# Antibody substitutions against a Leptospira cold-shock protein

The target is a cold-shock protein from Leptospira: METYKHTLTGNVRKYIPWNRDTNRGGYGFITGNDGIEYFFNAKYSFLPETEIKEGKEVKFSLRKGFDKKRGEFVLQATKVSKP

The starting antibody Fv, numbered sequentially along each chain, is: VH: EVQLVESGGGLVQPGGSLRLSCAASGFTFFIFEMNWVRQAPGKGLEWVGEIRTVINDYTTHYAESVKGRFTISRDDSKNSLYLQMNSLKTEDTAVYYCARNDRPPAARSIRLKDEDPWGQGTTVTVSS VL: DIVMTQTPLSLSVTPGQPASISCKSSQSLVDSDGTTLFNWVLQKPGQSPQRLIYEGSNRGSGVPDRFSGSGSGTDFTLKISRVEAEDVGVYYCMQDLRPFTFGQGTKLEIK

The predicted pose of the binder on its target:
Amino acid sequence: METYKHTLTGNVRKYIPWNRDTNRGGYGFITGNDGIEYFFNAKYSFLPETEIKEGKEVKFSLRKGFDKKRGEFVLQATKVSKP
Amino acid sequence: EVQLVESGGGLVQPGGSLRLSCAASGFTFFIFEMNWVRQAPGKGLEWVGEIRTVINDYTTHYAESVKGRFTISRDDSKNSLYLQMNSLKTEDTAVYYCARNDRPPAARSIRLKDEDPWGQGTTVTVSS
Amino acid sequence: DIVMTQTPLSLSVTPGQPASISCKSSQSLVDSDGTTLFNWVLQKPGQSPQRLIYEGSNRGSGVPDRFSGSGSGTDFTLKISRVEAEDVGVYYCMQDLRPFTFGQGTKLEIK
């Protein structure tokens, strides 16, 4: 199962909107209330992109994702929604 | 208010067994690799072993001095880390600490600078 | 294993004077993402270890600014600009690459 049961809360620290012309974006970062920064792809968000704003309070779960820069699996945010 | 509280230490005879516990609170326990470190009386700090996280299948590694005798486990639902010590020797006498590995598991690393990654310690005495 | 070599192993300092402790690692402590995995840990008499400096130069929470860490790669230094009576204890350098290893410790005493 890719999604772990733990539910966390936090705030969107940064969101880079999808840009069709450059084929880039559609991802962001959440500062969890646990003090950890979690990456998320917008496809793992239940919020429409227009609601994903810096500072927005969210709840989320964690999934196993691959970090290309580190060459290893890490935990990433998923099921991002209103608290 | 990160806390790591070790327990389960005591007096045991050589060849005996003992199980230590470390209760964690104030942080998201299941995403961190955890370690046991010990300190014999009058000596320096010595790494005992580690346990990785669920995304690493809870893989463990041990110092050569304890390999085959000690087993590290964790229960993420109870925010707890364990050390099972078997075939104890007098040289295992020490204060045992649990310690968190502070490397963040996210795509952009954030160091938890305001949190102390060490517990208070529990004393194990192996003596005839 | 990464060997950590501390000098000096013992230090006696007049209150108000500076102190300096060095640590050398047998290999670079810079991780692939550029993070330096080097720490200074203080153990005061009768207490558990406490983090003093992390990632080579960052002070832990509540650590006075008279403590500073510096260094790169394999050579690291802890400096105390003005030693106070509360600074007595044993200072360990530590690397948190894998596995954890520690220096022998430096016992700091007041003259």

Every structure and outcome here is computed, and none is confirmed by experiment.

## 1. Heavy Ile55

Does predicted binding rise with valine in place of heavy Ile55? No, it stays about flat.

This CDR-H2 isoleucine rests against target Tyr4, Lys64, Phe73, Val74 and Leu75. Valine, one carbon smaller but similarly branched, keeps all but Val74. The starting design remains the reference, the best design so far.

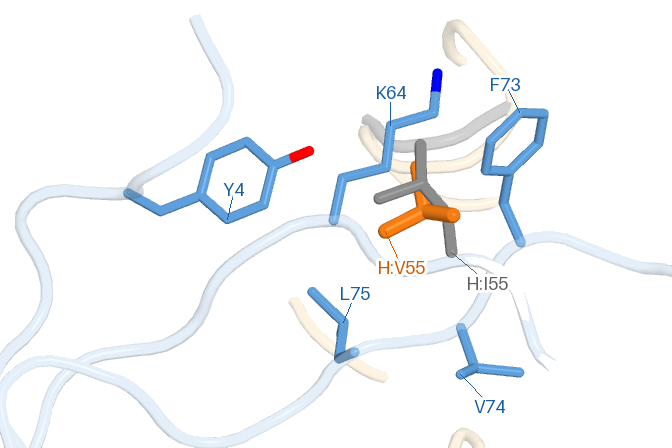
Valine (orange) in place of heavy Ile55 (gray), with target Tyr4, Lys64, Phe73, Val74 and Leu75 (blue). Each close-up shows one of several predicted models, with close polar atoms joined by dashes; the discussion ignores those that don't recur across predictions.

## 2. Heavy Ile31

Would the antibody bind better or worse with alanine in place of heavy Ile31? Neither; the prediction is similar.

In CDR-H1, alanine gives up packing against target Ile36 and only grazes Leu75. New contacts may compensate, including a salt bridge from heavy Arg103 to target Glu72. The reference stands.

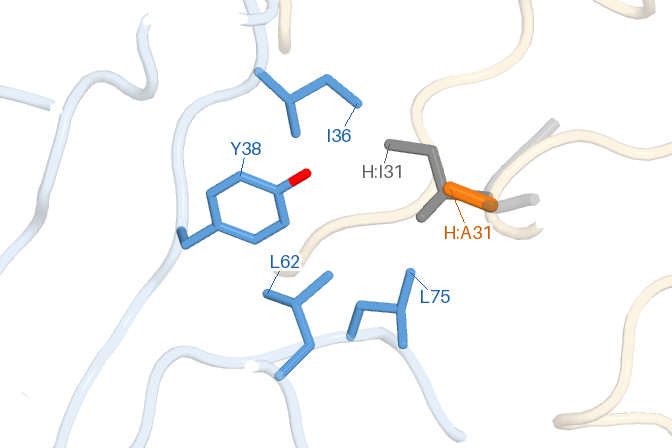
Alanine in place of heavy Ile31, with target Ile36 and Leu75.

## 3. Heavy Pro105 and Leu112

Is binding gained or reduced with phenylalanine in place of heavy Pro105 and tryptophan in place of heavy Leu112? Reduced, as modelled.

In CDR-H3, position 105 trades a backbone hydrogen bond with target Leu75 for contact with Glu72. Position 112 shifts from target Gly35 to Asp34 and Ile36. Either bulky ring might displace the loop, and neither is kept.

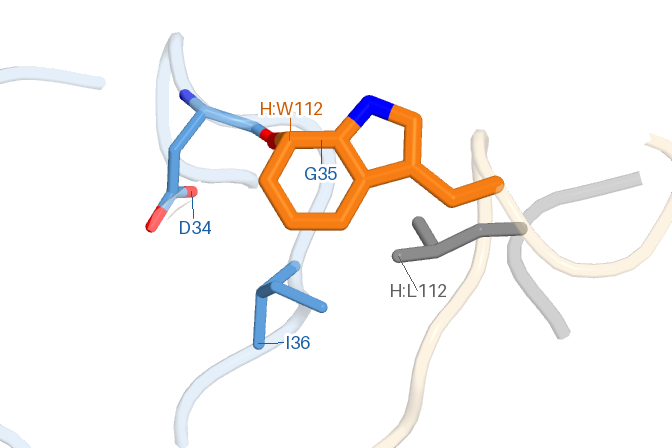
Tryptophan in place of heavy Leu112, with target Asp34, Gly35 and Ile36.

## 4. Heavy Phe30, Ile55 and Ser109

Good or bad for binding: isoleucine in place of heavy Phe30, valine in place of heavy Ile55 and leucine in place of heavy Ser109? Good, by prediction.

Position 30 keeps target His6 and exchanges Leu62 for Tyr4, which heavy Val55 releases. Heavy Ser109 skims target Arg70, whereas leucine finds no lasting partner. Heavy Arg108 also leaves target Arg13, perhaps easing repulsion. No single substitution can take the credit, and all three enter the reference.

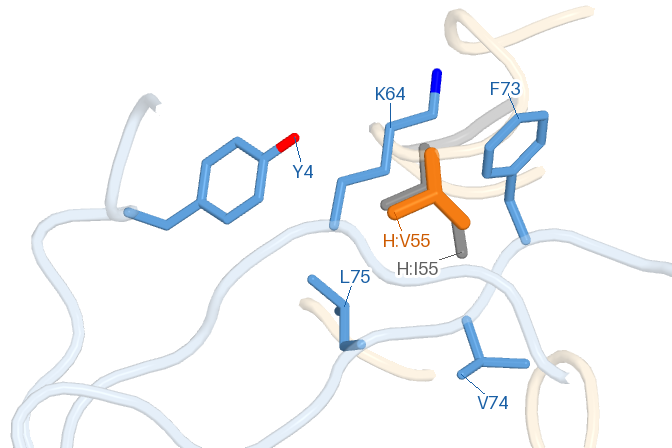
Valine in place of heavy Ile55, with target Tyr4, Lys64 and Phe73.

## 5. Heavy Thr28 and Ile110

Would a variant with histidine in place of heavy Thr28 and threonine in place of heavy Ile110 outcompete the reference? No, it is predicted to lose badly.

In the reference, heavy Thr28 hydrogen-bonds to target Asp34, and heavy Ile110 lies against target Ile36 and Glu37. The variant cannot be placed reliably, so disruption of those contacts is only a guess. It is dropped.

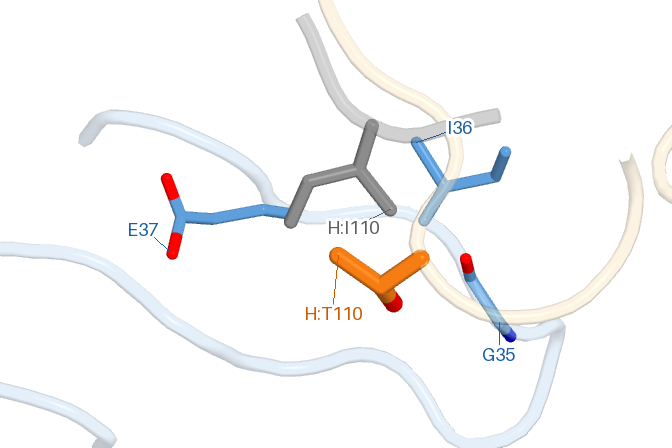
Threonine in place of heavy Ile110, laid onto the reference pose, with target Ile36 and Glu37.

## 6. Heavy Ala107

Is aspartate in place of heavy Ala107 an upgrade? No, more of a predicted sidegrade.

This CDR-H3 alanine just brushes target Val74. Aspartate gains a backbone hydrogen bond to target Asp67 but brings two negative charges together, which may cancel the benefit. Alanine stays.

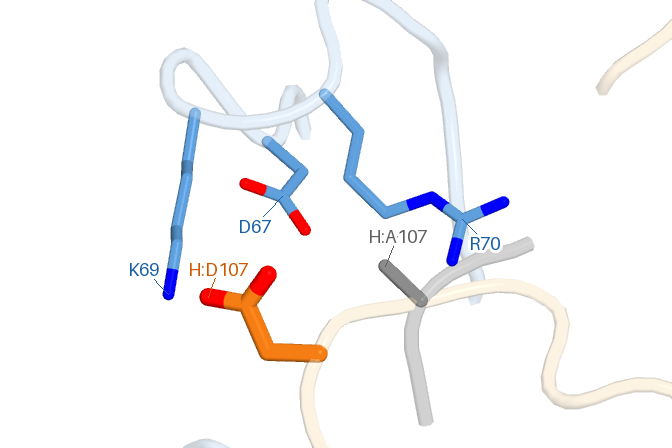
Aspartate in place of heavy Ala107, with the reference laid onto the new pose near target Asp67 and Arg70.

## 7. Heavy Ile110

Does predicted binding rise with tyrosine in place of heavy Ile110? No, it holds roughly level.

Isoleucine's packing against target Ile36 and Glu37 gives way to faint contact with Gly35 and Glu37. Heavy Thr28 and Ile31 pick up target Leu8 and Tyr38 respectively, possibly offsetting that loss. The reference is unchanged.

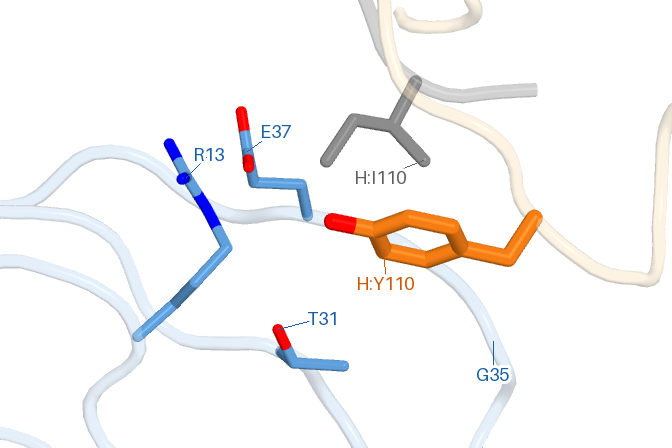
Tyrosine in place of heavy Ile110, with the reference laid onto the new pose near target Gly35 and Glu37.

## 8. Heavy Val54 and Ala107

Would binding be better or worse with isoleucine in place of heavy Val54 and threonine in place of heavy Ala107? Neither; it is expected to be similar.

Position 54 touches target Tyr4 either way. Threonine meets target Glu37 and Tyr38 and hydrogen-bonds to the Glu37 backbone, but heavy Ile110 loses target Ile36. Neither substitution is carried forward.

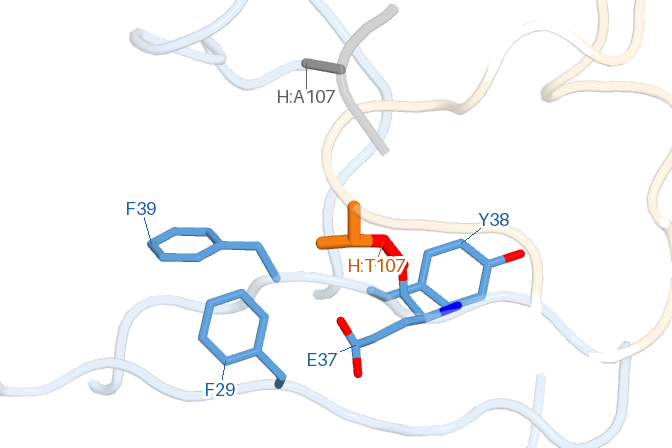
Threonine in place of heavy Ala107, with the reference laid onto the new pose near target Glu37 and Tyr38.

## 9. Heavy Ile31 and Leu109

Is binding gained or reduced with tryptophan in place of both heavy Ile31 and Leu109? Sharply reduced, in the prediction.

Heavy Trp31 keeps target Leu75 but leaves Ile36 for Tyr4 and Leu62, while position 109 still lacks a stable partner. Heavy Thr28 loses its hydrogen bond to target Asp34, suggesting that added bulk shifts CDR-H1. The variant is discarded.

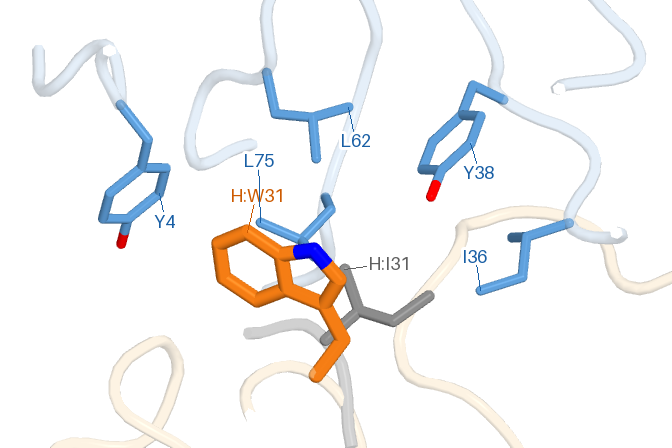
Tryptophan in place of heavy Ile31, with target Tyr4, Ile36, Leu62 and Leu75.

## 10. Heavy Thr28, Ala107 and Leu109

Good or bad for binding: tyrosine in place of heavy Thr28, aspartate in place of heavy Ala107 and glutamine in place of heavy Leu109? Very bad, as computed.

No trustworthy pose emerges. The aspartate is neutral alone and heavy Leu109 has no firm contact, so suspicion falls on losing threonine's hydrogen bond to target Asp34. The reference holds.

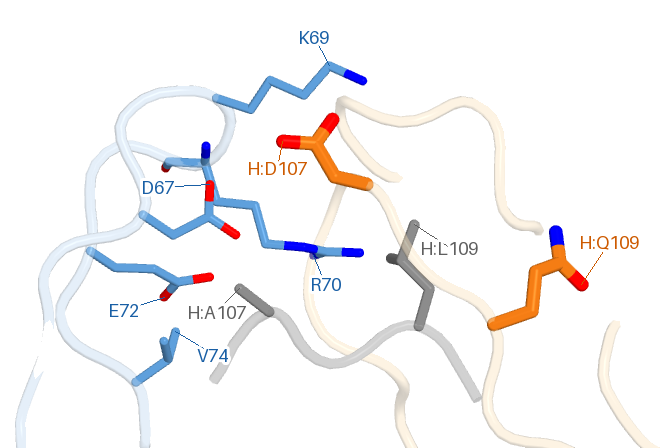
Aspartate and glutamine in place of heavy Ala107 and Leu109, laid onto the reference pose, with target Asp67, Arg70 and Val74.

## 11. Heavy Val55

Would a variant with glutamate in place of heavy Val55 outcompete the reference? No, it is expected to lose.

Both side chains contact target Lys64, Phe73, Val74 and Leu75. Despite the lysine, no salt bridge appears, and a carboxylate probably pays to shed water on this largely nonpolar patch. Valine stays.

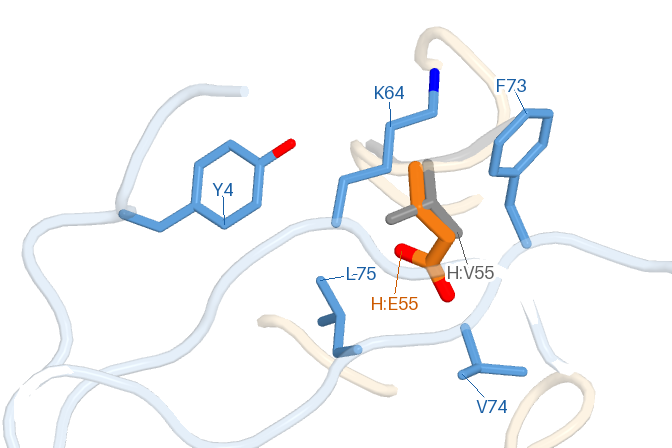
Glutamate in place of heavy Val55, with target Lys64, Phe73 and Leu75.

## 12. Heavy Thr28, Val55 and Leu112

Is it an upgrade to put methionine in place of heavy Thr28, glutamine in place of heavy Val55 and tyrosine in place of heavy Leu112? No, a steep predicted downgrade.

The variant removes the hydroxyl near target Asp34, makes position 55 polar and enlarges a residue lying against target Gly35 and Ile36. Its pose is too uncertain to show which matters, and none is kept.

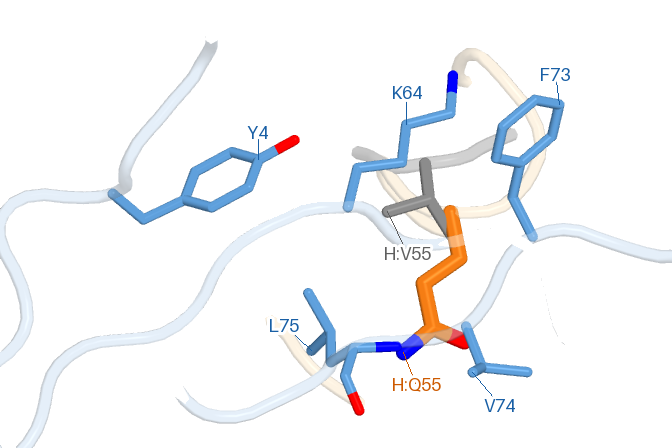
Glutamine in place of heavy Val55, with target Lys64, Phe73 and Leu75.

## 13. Heavy Val55

Does predicted binding rise with leucine in place of heavy Val55? No, it falls.

Leucine meets the same target residues as valine, while heavy Leu112 loses target Ile36. Both side chains are hydrophobic, so shape may matter: valine is shorter and branches nearer the backbone. The reference keeps it.

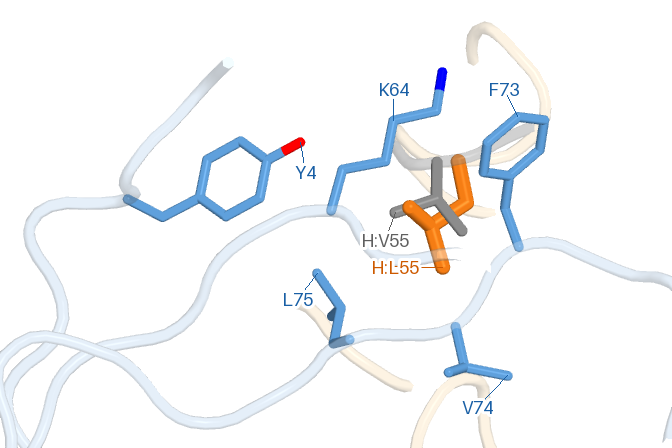
Leucine in place of heavy Val55, with target Phe73, Val74 and Leu75.

## 14. Heavy Ile31

Would the current reference bind better or worse with alanine in place of heavy Ile31? Better, according to the prediction.

Packing against target Ile36 and Leu75 dwindles to a light touch, so the contacts do not explain the gain. The same substitution is neutral in variant 2, suggesting that its value depends on the changes from variant 4. Alanine joins the reference.

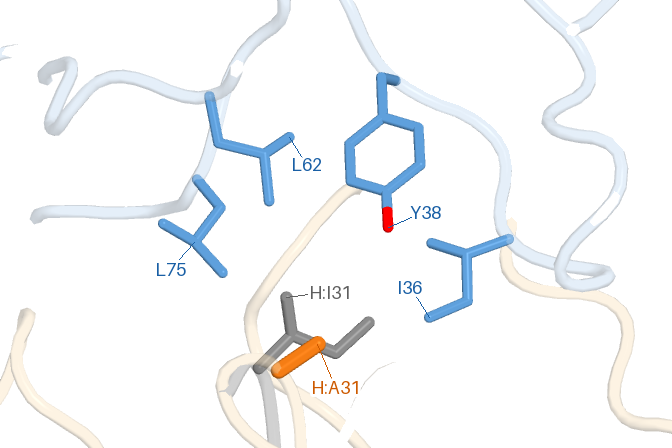
Alanine in place of heavy Ile31, with target Ile36, Tyr38 and Leu75.

## 15. Heavy Val55 and Arg111

Is binding gained or reduced with isoleucine in place of heavy Val55 and tyrosine in place of heavy Arg111? Reduced, as modelled.

Isoleucine retains valine's partners, and tyrosine settles against target Gly35, which arginine hardly reaches. The near tie in variant 1 points tentatively to tyrosine as the cost, though the contacts show no cause. Both are dropped.

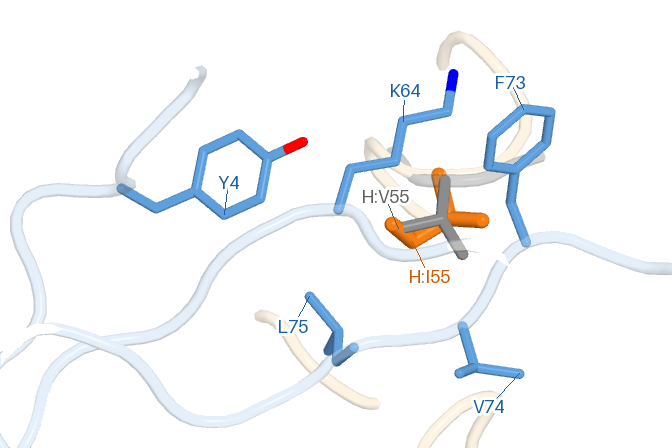
Isoleucine in place of heavy Val55, with target Lys64, Phe73 and Leu75.

## 16. Heavy Pro105 and Ala107

Good or bad for binding: phenylalanine in place of heavy Pro105 and threonine in place of heavy Ala107? Good, as computed.

Position 105 goes from grazing target Arg70 to a backbone hydrogen bond with Leu75. Heavy Ala107, in this reference, contacts target Tyr38 and Arg70. Threonine instead nestles against target Phe29 and Glu37 and hydrogen-bonds to the backbones of Glu37 and Phe39, plausibly fastening CDR-H3 along that strand.

Neither substitution brings a gain in its earlier pairing (variants 3 and 8), and neither is tested alone. Both enter the reference.

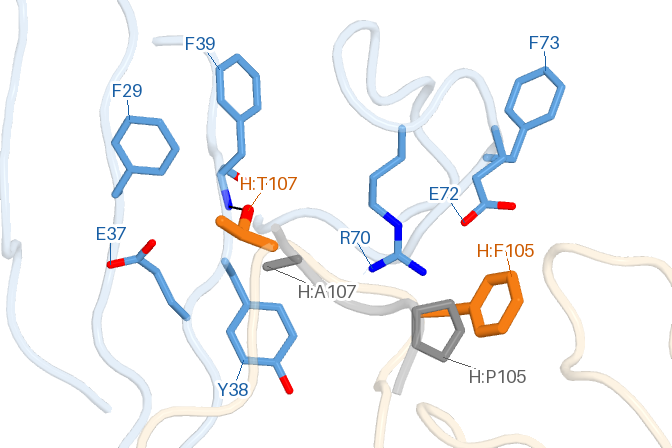
Phenylalanine and threonine in place of heavy Pro105 and Ala107, with target Phe29, Glu37, Phe39 and Arg70.

## 17. Heavy Thr28 and Arg108

Would a variant with valine in place of heavy Thr28 and histidine in place of heavy Arg108 outcompete the reference? No, it is predicted to fall far behind.

Valine still touches target Asp34 but lacks threonine's hydrogen-bonding hydroxyl. Histidine avoids the like charge of target Arg13 yet forfeits arginine's salt bridge and backbone hydrogen bond with Glu37. Either loss could matter, and the reference stands.

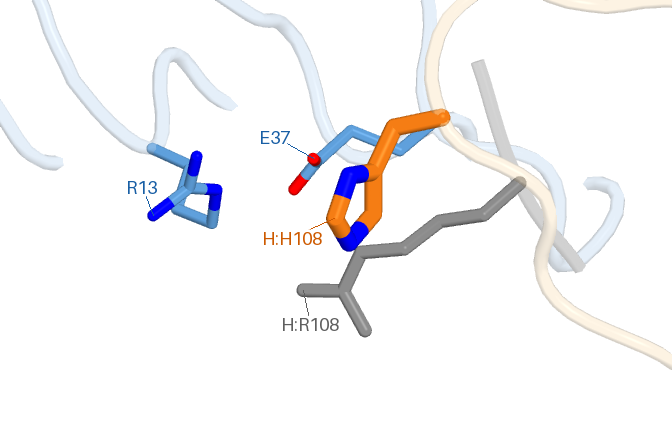
Histidine in place of heavy Arg108, with target Arg13 and Glu37.

## What this target wants

The best design overall is variant 16: VH: EVQLVESGGGLVQPGGSLRLSCAASGFTFIAFEMNWVRQAPGKGLEWVGEIRTVVNDYTTHYAESVKGRFTISRDDSKNSLYLQMNSLKTEDTAVYYCARNDRPFATRLIRLKDEDPWGQGTTVTVSS VL: DIVMTQTPLSLSVTPGQPASISCKSSQSLVDSDGTTLFNWVLQKPGQSPQRLIYEGSNRGSGVPDRFSGSGSGTDFTLKISRVEAEDVGVYYCMQDLRPFTFGQGTKLEIK

It carries heavy Ile30, Ala31, Val55, Phe105, Thr107 and Leu109. Its interface is confidently modelled, and its predicted binding is far better than the starting design's.

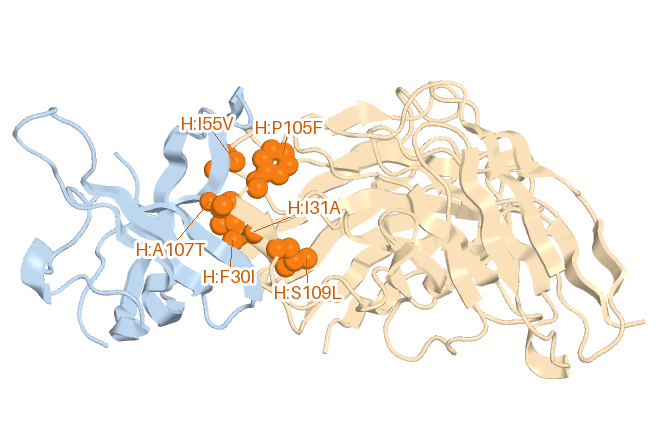
The final complex, with target pale blue, binder pale orange and substituted side chains as orange spheres.

In CDR-H1, the predictions favor threonine at heavy 28, hydrogen-bonded to target Asp34. Every variant replacing it fares far worse, though always alongside other substitutions. They also favor hydrophobic contact from heavy Ile30 to target Tyr4 and His6, and from heavy Phe32 to target Ile36, with a small residue between them.

In CDR-H2, they favor a compact, branched hydrophobe at heavy 55 against target Lys64 and Phe73 through Leu75. Valine suits this patch, while leucine and glutamate do less well.

In CDR-H3, the favored design relies on backbone hydrogen bonds: heavy Phe105 with target Leu75, heavy Thr107 and Arg108 with target Glu37, and heavy Ile110 and Arg111 with target Gly35. Heavy Arg108 adds a salt bridge to that glutamate.

With less certainty, since these changes come only in combinations, the predictions discourage tryptophan at heavy 31, aromatic rings at heavy 111 or 112, and giving up the arginine at heavy 108.